The starting design was a 69-residue minibinder, two helices joined by a loop, set against an HxlR-family transcriptional regulator from Bacteroidota.

Target sequence (possibly a single domain): MELIDIDLIQKCPETYLLAVNDTLNVLAGKWKLPIMASLQFGKKRFKDLEKEIPKITPRMLSKELRDLELNGMVTRTVHDTFPVTIEYEFTESGKSFKNVIDAMIVWGIEHRKKVLK

Starting binder: WERYIRQLEQMFDDYKEEVENVEKEDDELAGDEEDKEFDRMYKEFMLSFAQAFKDDALGLLRQAMAASQ

The predicted pose of the binder on its target:
Amino acid sequence: MELIDIDLIQKCPETYLLAVNDTLNVLAGKWKLPIMASLQFGKKRFKDLEKEIPKITPRMLSKELRDLELNGMVTRTVHDTFPVTIEYEFTESGKSFKNVIDAMIVWGIEHRKKVLK
Amino acid sequence: WERYIRQLEQMFDDYKEEVENVEKEDDELAGDEEDKEFDRMYKEFMLSFAQAFKDDALGLLRQAMAASQ
Repeated sequence: MELIDIDLIQKCPETYLLAVNDTLNVLAGKWKLPIMASLQFGKKRFKDLEKEIPKITPRMLSKELRDLELNGMVTRTVHDTFPVTIEYEFTESGKSFKNVIDAMIVWGIEHRKKVLK
Repeated sequence: WERYIRQLEQMFDDYKEEVENVEKEDDELAGDEEDKEFDRMYKEFMLSFAQAFKDDALGLLRQAMAASQ
């Protein structure tokens, strides 16, 4: 884990709580991480995401994409094609979330060692 | 500072409850044995992660509180 500056927490505890809350919101629900994993490979249309994420329903996919948009992780782009094409992609903040996912995986590997041994 | 600690504790309690209720979020997928196994694995991982995250986040907040005294 990266070190967190205690002085920053001291000076701005409300900002710290907001940052923790924002992180938890990105991790809420069982579909956000699979959606983000798919988007790491580039822009995706709604039906591409639906196909790539087994068993997600269109209703849940729409809800989760909207939540990710509201959390600033994903942006929706409407293309002037015929028919109209809508693509989803990471924002800059969303692209940086890979570091968080990698840290969670590292944590999970170490956690399994402690729990299983 | 006690207000901040309570707020942080509540954030994690709410998140854990959401994780525990994940099956209710996917009403249309209920009943499949593979879906139930995925939900169990999701719950186990995310509850363990959330507890570790909570412990670290509270620890840092308590360190900041102690340093301010």

The binder's first helix laid Tyr4, Leu8, Met11, Phe12 and Tyr15 along a largely nonpolar stretch of the target, from Pro13 to Ala28. Acidic residues in and near its loop paired with target Lys30 and Lys55. Its second helix placed Tyr42 on target Gly29 and Lys30, brought Phe45, Phe49 and Ala52 to target Trp107, and ended near target Ile6 and Gln10. All structures and outcomes here are model predictions, untested by experiment.

## Round 1: Met11Arg and Asp35Ile

In the first helix, Met11 rested on target Leu17 and Asn21; in the second, Asp35 formed a salt bridge with target Lys55. With both edits swapped in, the design ended up a stronger predicted binder and became the current lead.

Arg11 hydrogen-bonded to target Asn21 and Asn25 and lay against Leu24, while Ile35 met target Trp31 and Lys55. Either the added hydrogen bonds or the nonpolar cover on the tryptophan could have helped.

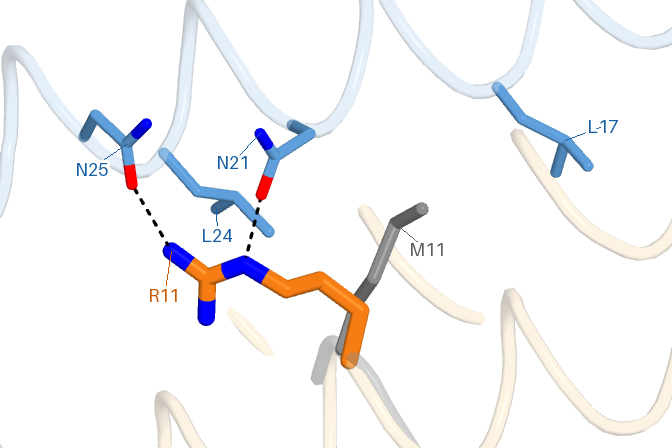
Met11Arg, with the old side chain gray, the new one orange, and target Leu17, Asn21, Leu24 and Asn25 blue. The close-ups each come from a single predicted structure, whose polar contacts are dashed; the text goes by what most predictions agree on, which may be fewer bonds.

## Round 2: Asp56Phe and Ala57Ser

In the current lead's second helix, Asp56 had no lasting target contact, and the backbone of Ala57 hydrogen-bonded to target Tyr16. The edited form was predicted to grip the target just as tightly and was not kept.

Phe56 only grazed target Tyr16, and Ser57 retained the backbone bond. The new ring probably buried too little surface to matter.

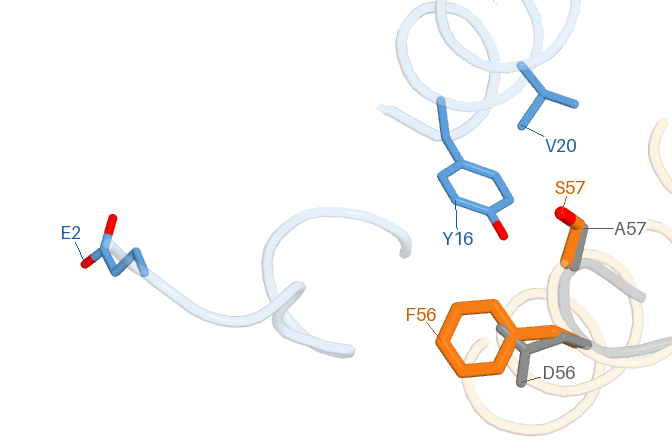
Asp56Phe and Ala57Ser with target Glu2, Tyr16 and Val20.

## Round 3: Arg11Ile and Ala52Pro

Binder Arg11 hydrogen-bonded to target Asn21 and Asn25, and Ala52, midway along the second helix, sat against target Trp107. This variant was expected to bind less avidly than the current lead and was dropped.

Ile11 touched target Leu17 and Asn21, Pro52 lost the tryptophan, and binder Tyr15 and Glu25 lost hydrogen bonds to the target backbone. Proline may have distorted the helix here, although this round alone could not separate the edits.

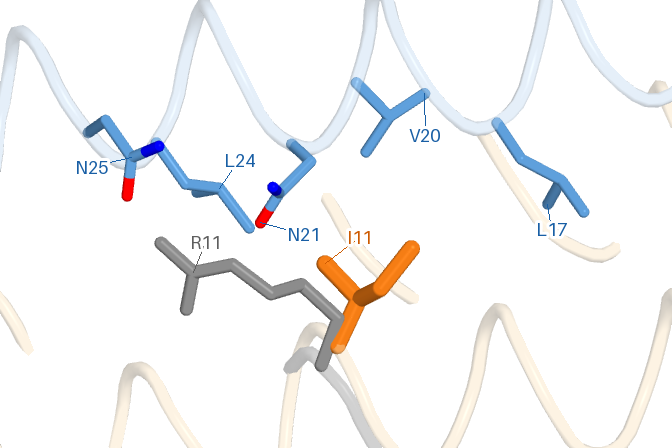
Arg11Ile with target Leu17, Val20, Asn21, Leu24 and Asn25.

## Round 4: Phe12Ile and Tyr42Gln

Phe12, in the first helix, covered target Val20 and Leu24. Tyr42, in the second, lay on target Gly29 and Lys30 and hydrogen-bonded to the glycine's backbone. When both edits were introduced, predicted binding was greatly weakened, and the current lead stood.

The binder could not be placed reliably, so its new contacts were unknown. Losing two aromatic rings plausibly removed support from both helices, but neither edit could be blamed alone.

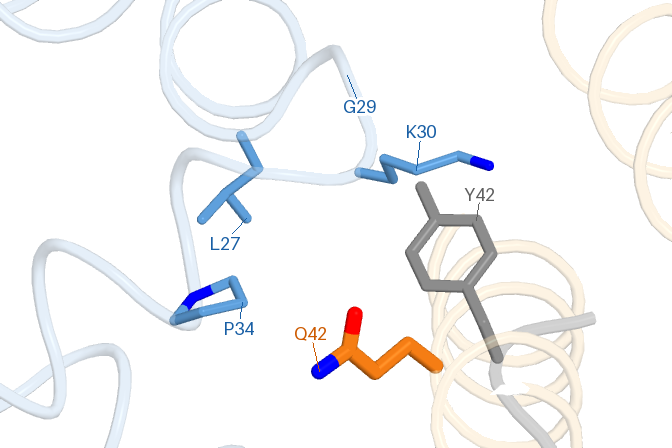
Tyr42Gln with target Leu27, Gly29, Lys30 and Pro34.

## Round 5: Phe12Leu and Asp39Ser

Binder Phe12 lay over target Val20 and Leu24, and Asp39, in the second helix, formed a salt bridge with target Lys30. Computed binding moved in neither direction, and the pair was set aside.

Leu12 only brushed the same patch, Ser39 hydrogen-bonded to the lysine, and binder Phe38 gained contact with target Trp31. Apparently neither the ring at 12 nor the charge at 39 was indispensable, though opposing effects could have cancelled.

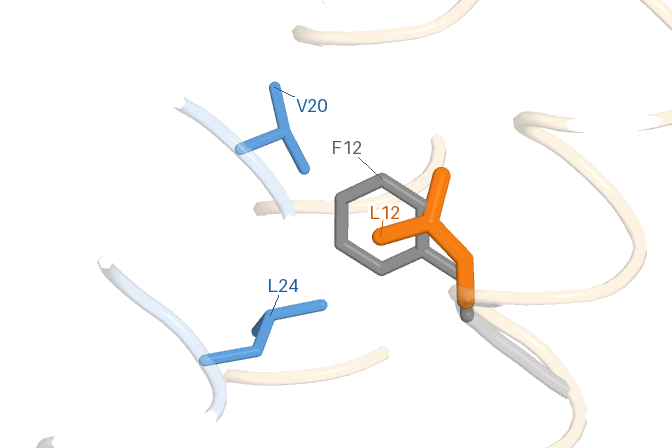
Phe12Leu with target Val20 and Leu24.

## Round 6: Glu28Asn

Glu28, in the binder's loop, made a hydrogen bond to target Thr57 and a salt bridge to target Arg59. Computed against the current lead, the outcome was flat for binding, and the edit was not retained.

The shorter, neutral Asn28 held neither partner. Such polar contacts may be worth little because water competes for them.

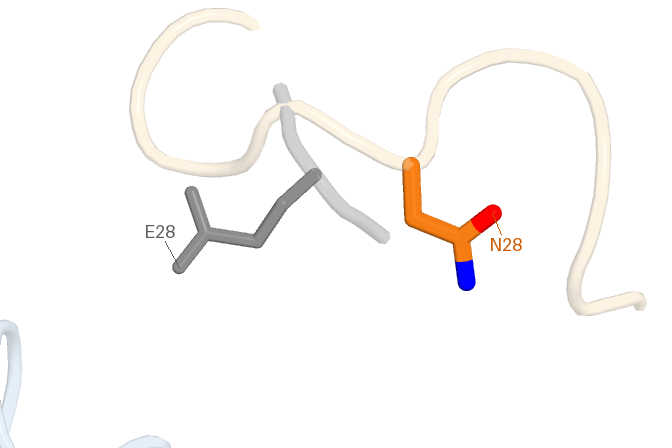
Glu28Asn, with the old binder laid onto the new pose and no target residue near enough to draw.

## Round 7: Ser68Asp

Ser68, at the end of the second helix, made only glancing contact with target Gln10. With aspartate swapped in, the design was predicted to bind just like the current lead, which stayed in place.

Asp68 was equally peripheral, so its charge probably found nothing to engage.

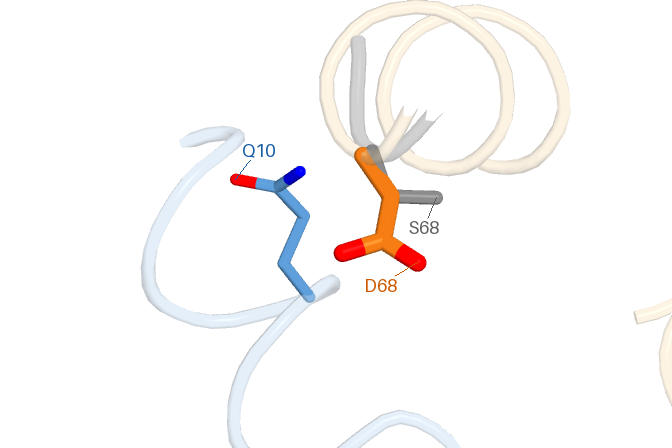
Ser68Asp with target Gln10.

## Round 8: Arg11Ile

This edit, now made alone, replaced the binder arginine that touched target Asn21, Leu24 and Asn25. The Arg11Ile form was modelled as gripping the target just as tightly and was not carried forward.

Ile11 settled on target Leu17 and Asn21, much as methionine had. The arginine's hydrogen bonds therefore seemed dispensable. This pointed to Ala52Pro as the likely liability in round 3 and hinted, without proof, that Asp35Ile had mattered in round 1.

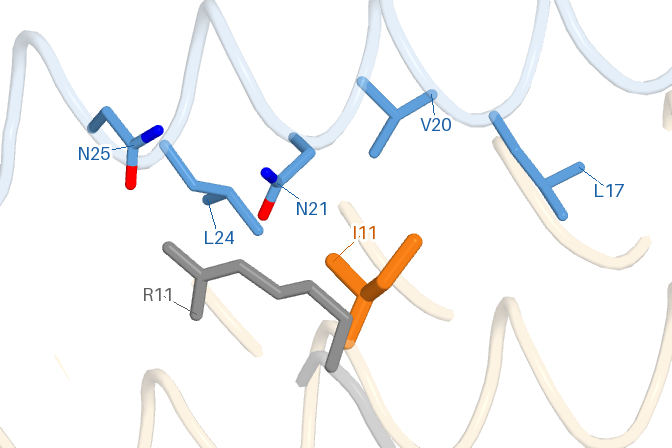
Arg11Ile with target Leu17, Val20, Asn21, Leu24 and Asn25.

## Round 9: Arg3Met

Arg3, near the start of the first helix, scarcely reached target Glu14. The variant was expected to bind about as well as the current lead and was left behind.

Met3 made no persistent contact. The opposite charges had probably been too loosely paired to contribute much.

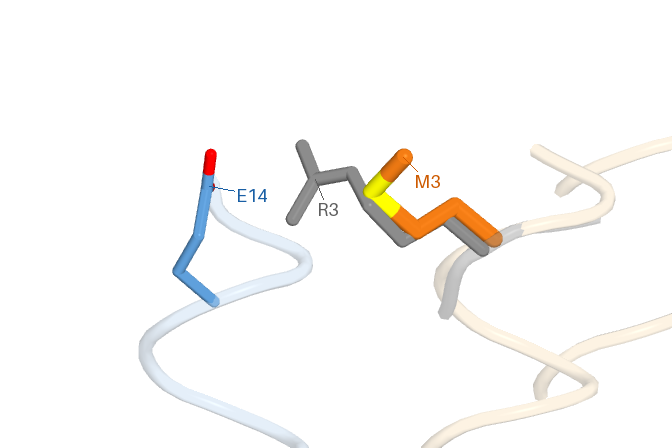
Arg3Met with target Glu14.

## Round 10: Arg3Met and Phe49Ile

Binder Arg3 skimmed target Glu14, while Phe49, in the second helix, pressed against target Met104 and Trp107. When both edits were introduced, predicted binding was essentially unchanged, and neither was kept.

Neither new side chain stayed in contact with the target. Since Arg3Met alone had been neutral, the ring at 49 appeared expendable in this setting, perhaps because binder Phe45 covered the same target residues.

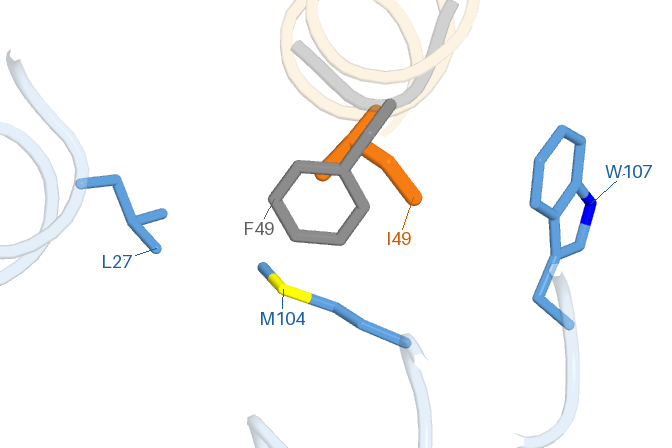
Phe49Ile with target Leu27, Met104 and Trp107.

## Round 11: Asp39Asn and Ser48Pro

Both sites lay in the second helix, where Asp39 paired with target Lys30 and Ser48 hydrogen-bonded to target His111. Predicted binding moved upward, and this variant became the current lead.

Asn39 hydrogen-bonded to the lysine, and Pro48 nestled against target Trp107 and His111. Binder Phe38 also reached target Trp31, though several polar contacts around the binder's loop disappeared. Proline often strains a helix, but its ring can fit well against aromatic side chains, which may have paid off here. Neither edit was tested alone.

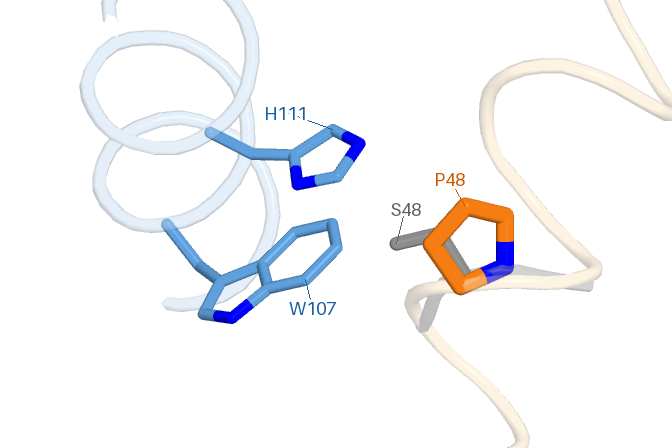
Ser48Pro with target Trp107 and His111.

## Round 12: Phe12Tyr and Phe49Ile

Binder Phe12 sat on target Val20 and Leu24, and binder Phe49 on target Met104 and Trp107. The computed outcome was strongly negative for binding, and the current lead was retained.

Both replacements kept those partners, but binder Phe53 lost target Thr23 and Leu24, and binder Phe45 lost target Trp107. A tyrosine hydroxyl on a nonpolar patch may have upset the surrounding packing. Round 10 made Phe12Tyr the likelier cause, but Phe49Ile might have behaved differently beside the new Pro48.

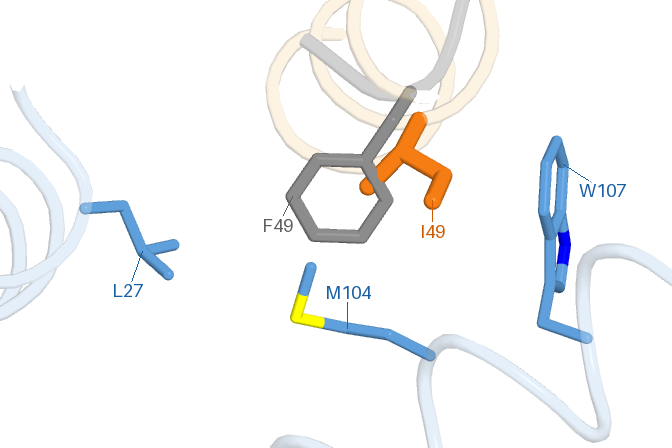
Phe49Ile with target Leu27, Met104 and Trp107.

## Round 13: Glu25Trp and Ala64Thr

Glu25, ending the first helix, lay near the like charge of target Glu64. Binder Ala64, late in the second helix, fitted against target Ile9 and Gln10. With both edits swapped in, the design ended up a far weaker predicted binder and was discarded.

Trp25 removed the charge pairing but hardly met target Met60. Thr64 added target Ile6, while binder Ser68 lost target Gln10 and binder Tyr42 lost its packing with target Gly29. A branched residue may have crowded the alanine's site, though the bulky tryptophan could also have been responsible.

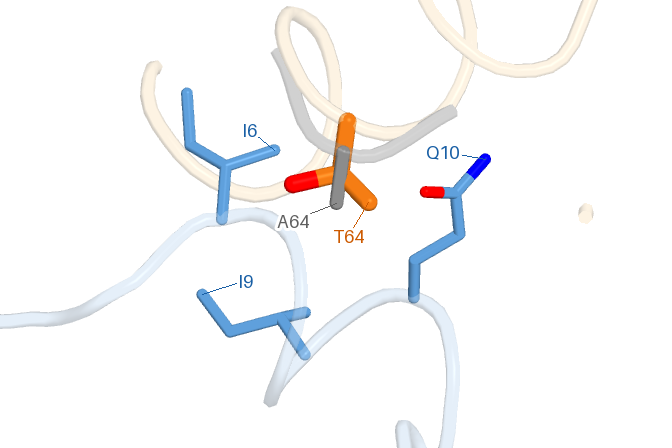
Ala64Thr with target Ile6, Ile9 and Gln10.

## Round 14: Lys16Met

Lys16, in the first helix, had no regular partner on the target. The Lys16Met form was predicted to hold the target just as tightly and was not adopted.

Met16 found no partner either, as would suit a position outside the interface.

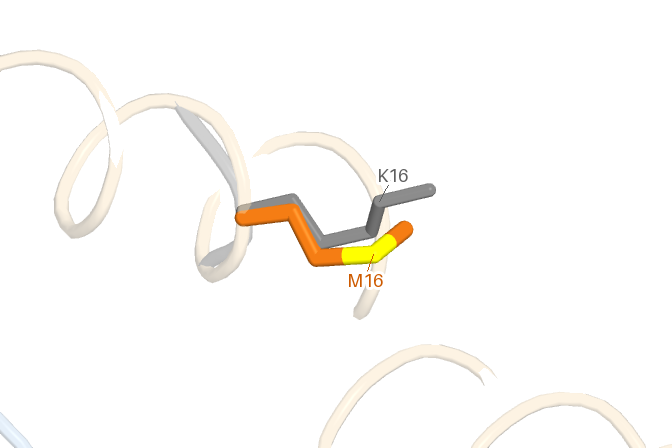
Lys16Met, with no target residue near enough to draw.

## Round 15: Phe53Trp and Ala67Ile

In the second helix, Phe53 rested on target Thr23 and Leu24, and Ala67 lightly touched target Ile6 and Gln10. The variant was expected to bind about as well as the current lead and did not replace it.

Trp53 kept the same partners, and Ile67 leaned on target Ile6. Both sites seemed to have room for larger nonpolar side chains without rewarding them.

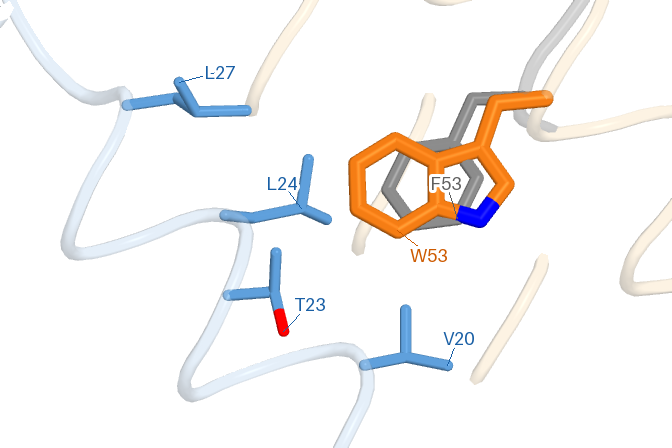
Phe53Trp with target Val20, Thr23, Leu24 and Leu27.

## Round 16: Asp27Pro

Asp27, in the binder's loop, formed a salt bridge with target Arg59. When proline was introduced, predicted binding improved, and the variant became the current lead.

Pro27 itself made no lasting contact, but its neighbours gained some. Binder Glu25 met target Gly29 and hydrogen-bonded to the backbone of target Lys30, while binder Asp26 hydrogen-bonded to target Trp31. Proline restricts the backbone and may have held the loop in a shape worth more than the lost salt bridge.

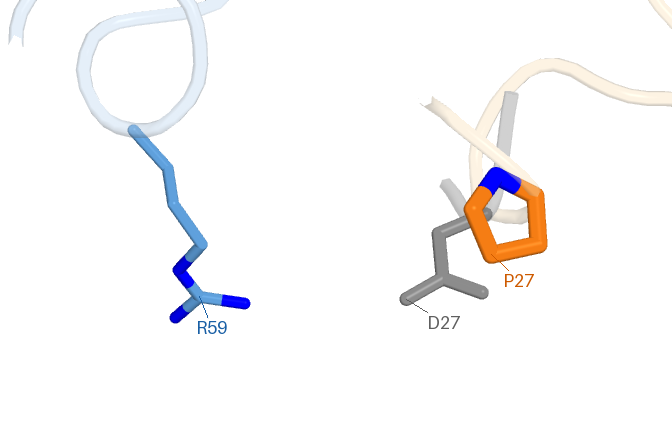
Asp27Pro with target Arg59.

## Round 17: Phe53Asp and Ala64Ile

Binder Phe53 covered target Thr23 and Leu24, and binder Ala64 sat against target Ile9 and Gln10. Computed binding went sharply downward, and the edits were rejected.

Asp53 lost contact with the target. Ile64 added target Ile6, but binder Leu61 and Gln63 came away from target Leu17 and Ile6, respectively. A charge facing a nonpolar patch was probably costly, and crowding at 64 would also fit round 13, but the two effects were not separated.

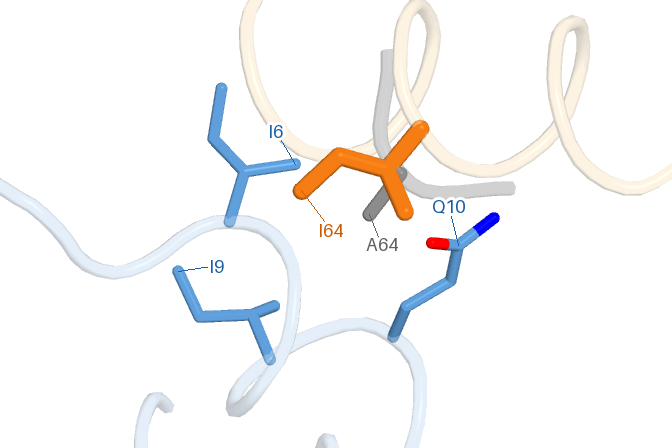
Ala64Ile with target Ile6, Ile9 and Gln10.

## The resulting design

The best design overall came from round 16. It carried Met11Arg, Asp27Pro, Asp35Ile, Asp39Asn and Ser48Pro, had a confidently modelled interface, and was predicted to bind far better than the start.

Final binder: WERYIRQLEQRFDDYKEEVENVEKEDPELAGDEEIKEFNRMYKEFMLPFAQAFKDDALGLLRQAMAASQ

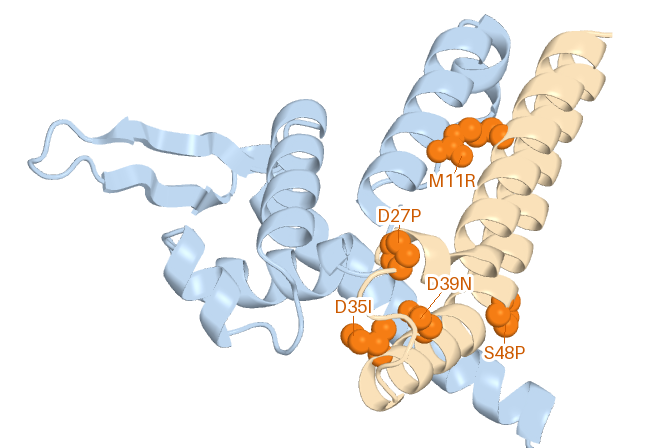
The whole final complex, with the target pale blue, the binder pale orange and side chains that differ from the start as orange spheres.

## What this target wants

The predictions favored nonpolar cover along the target helix bearing Leu17, Val20 and Leu24, supplied by binder Tyr4, Leu8, Phe12, Tyr15, Phe53 and Leu61. Leucine was tolerated at binder position 12, tryptophan at 53, and either arginine or isoleucine at 11. A second patch, target Met104, Trp107 and His111, suited the binder's Phe45, Pro48, Phe49 and small Ala52.

Around target Lys30 and Trp31, the favored arrangement had binder Ile35, Phe38 and Tyr42 for packing, Asp26 as a charged partner, and a hydrogen-bonding residue at 39 that did not need a charge. Proline at binder loop position 27 was the only edit to improve predicted binding when made alone, while salt bridges to target Arg59 appeared dispensable. Edits at binder positions 3, 16, 56 and 68 offered little.

The predictions argued against proline at binder position 52. With less certainty, because the edits came in pairs, they also disfavored tyrosine or isoleucine at 12, tryptophan at 25, glutamine at 42, aspartate at 53, and branched side chains in place of the small Ala64.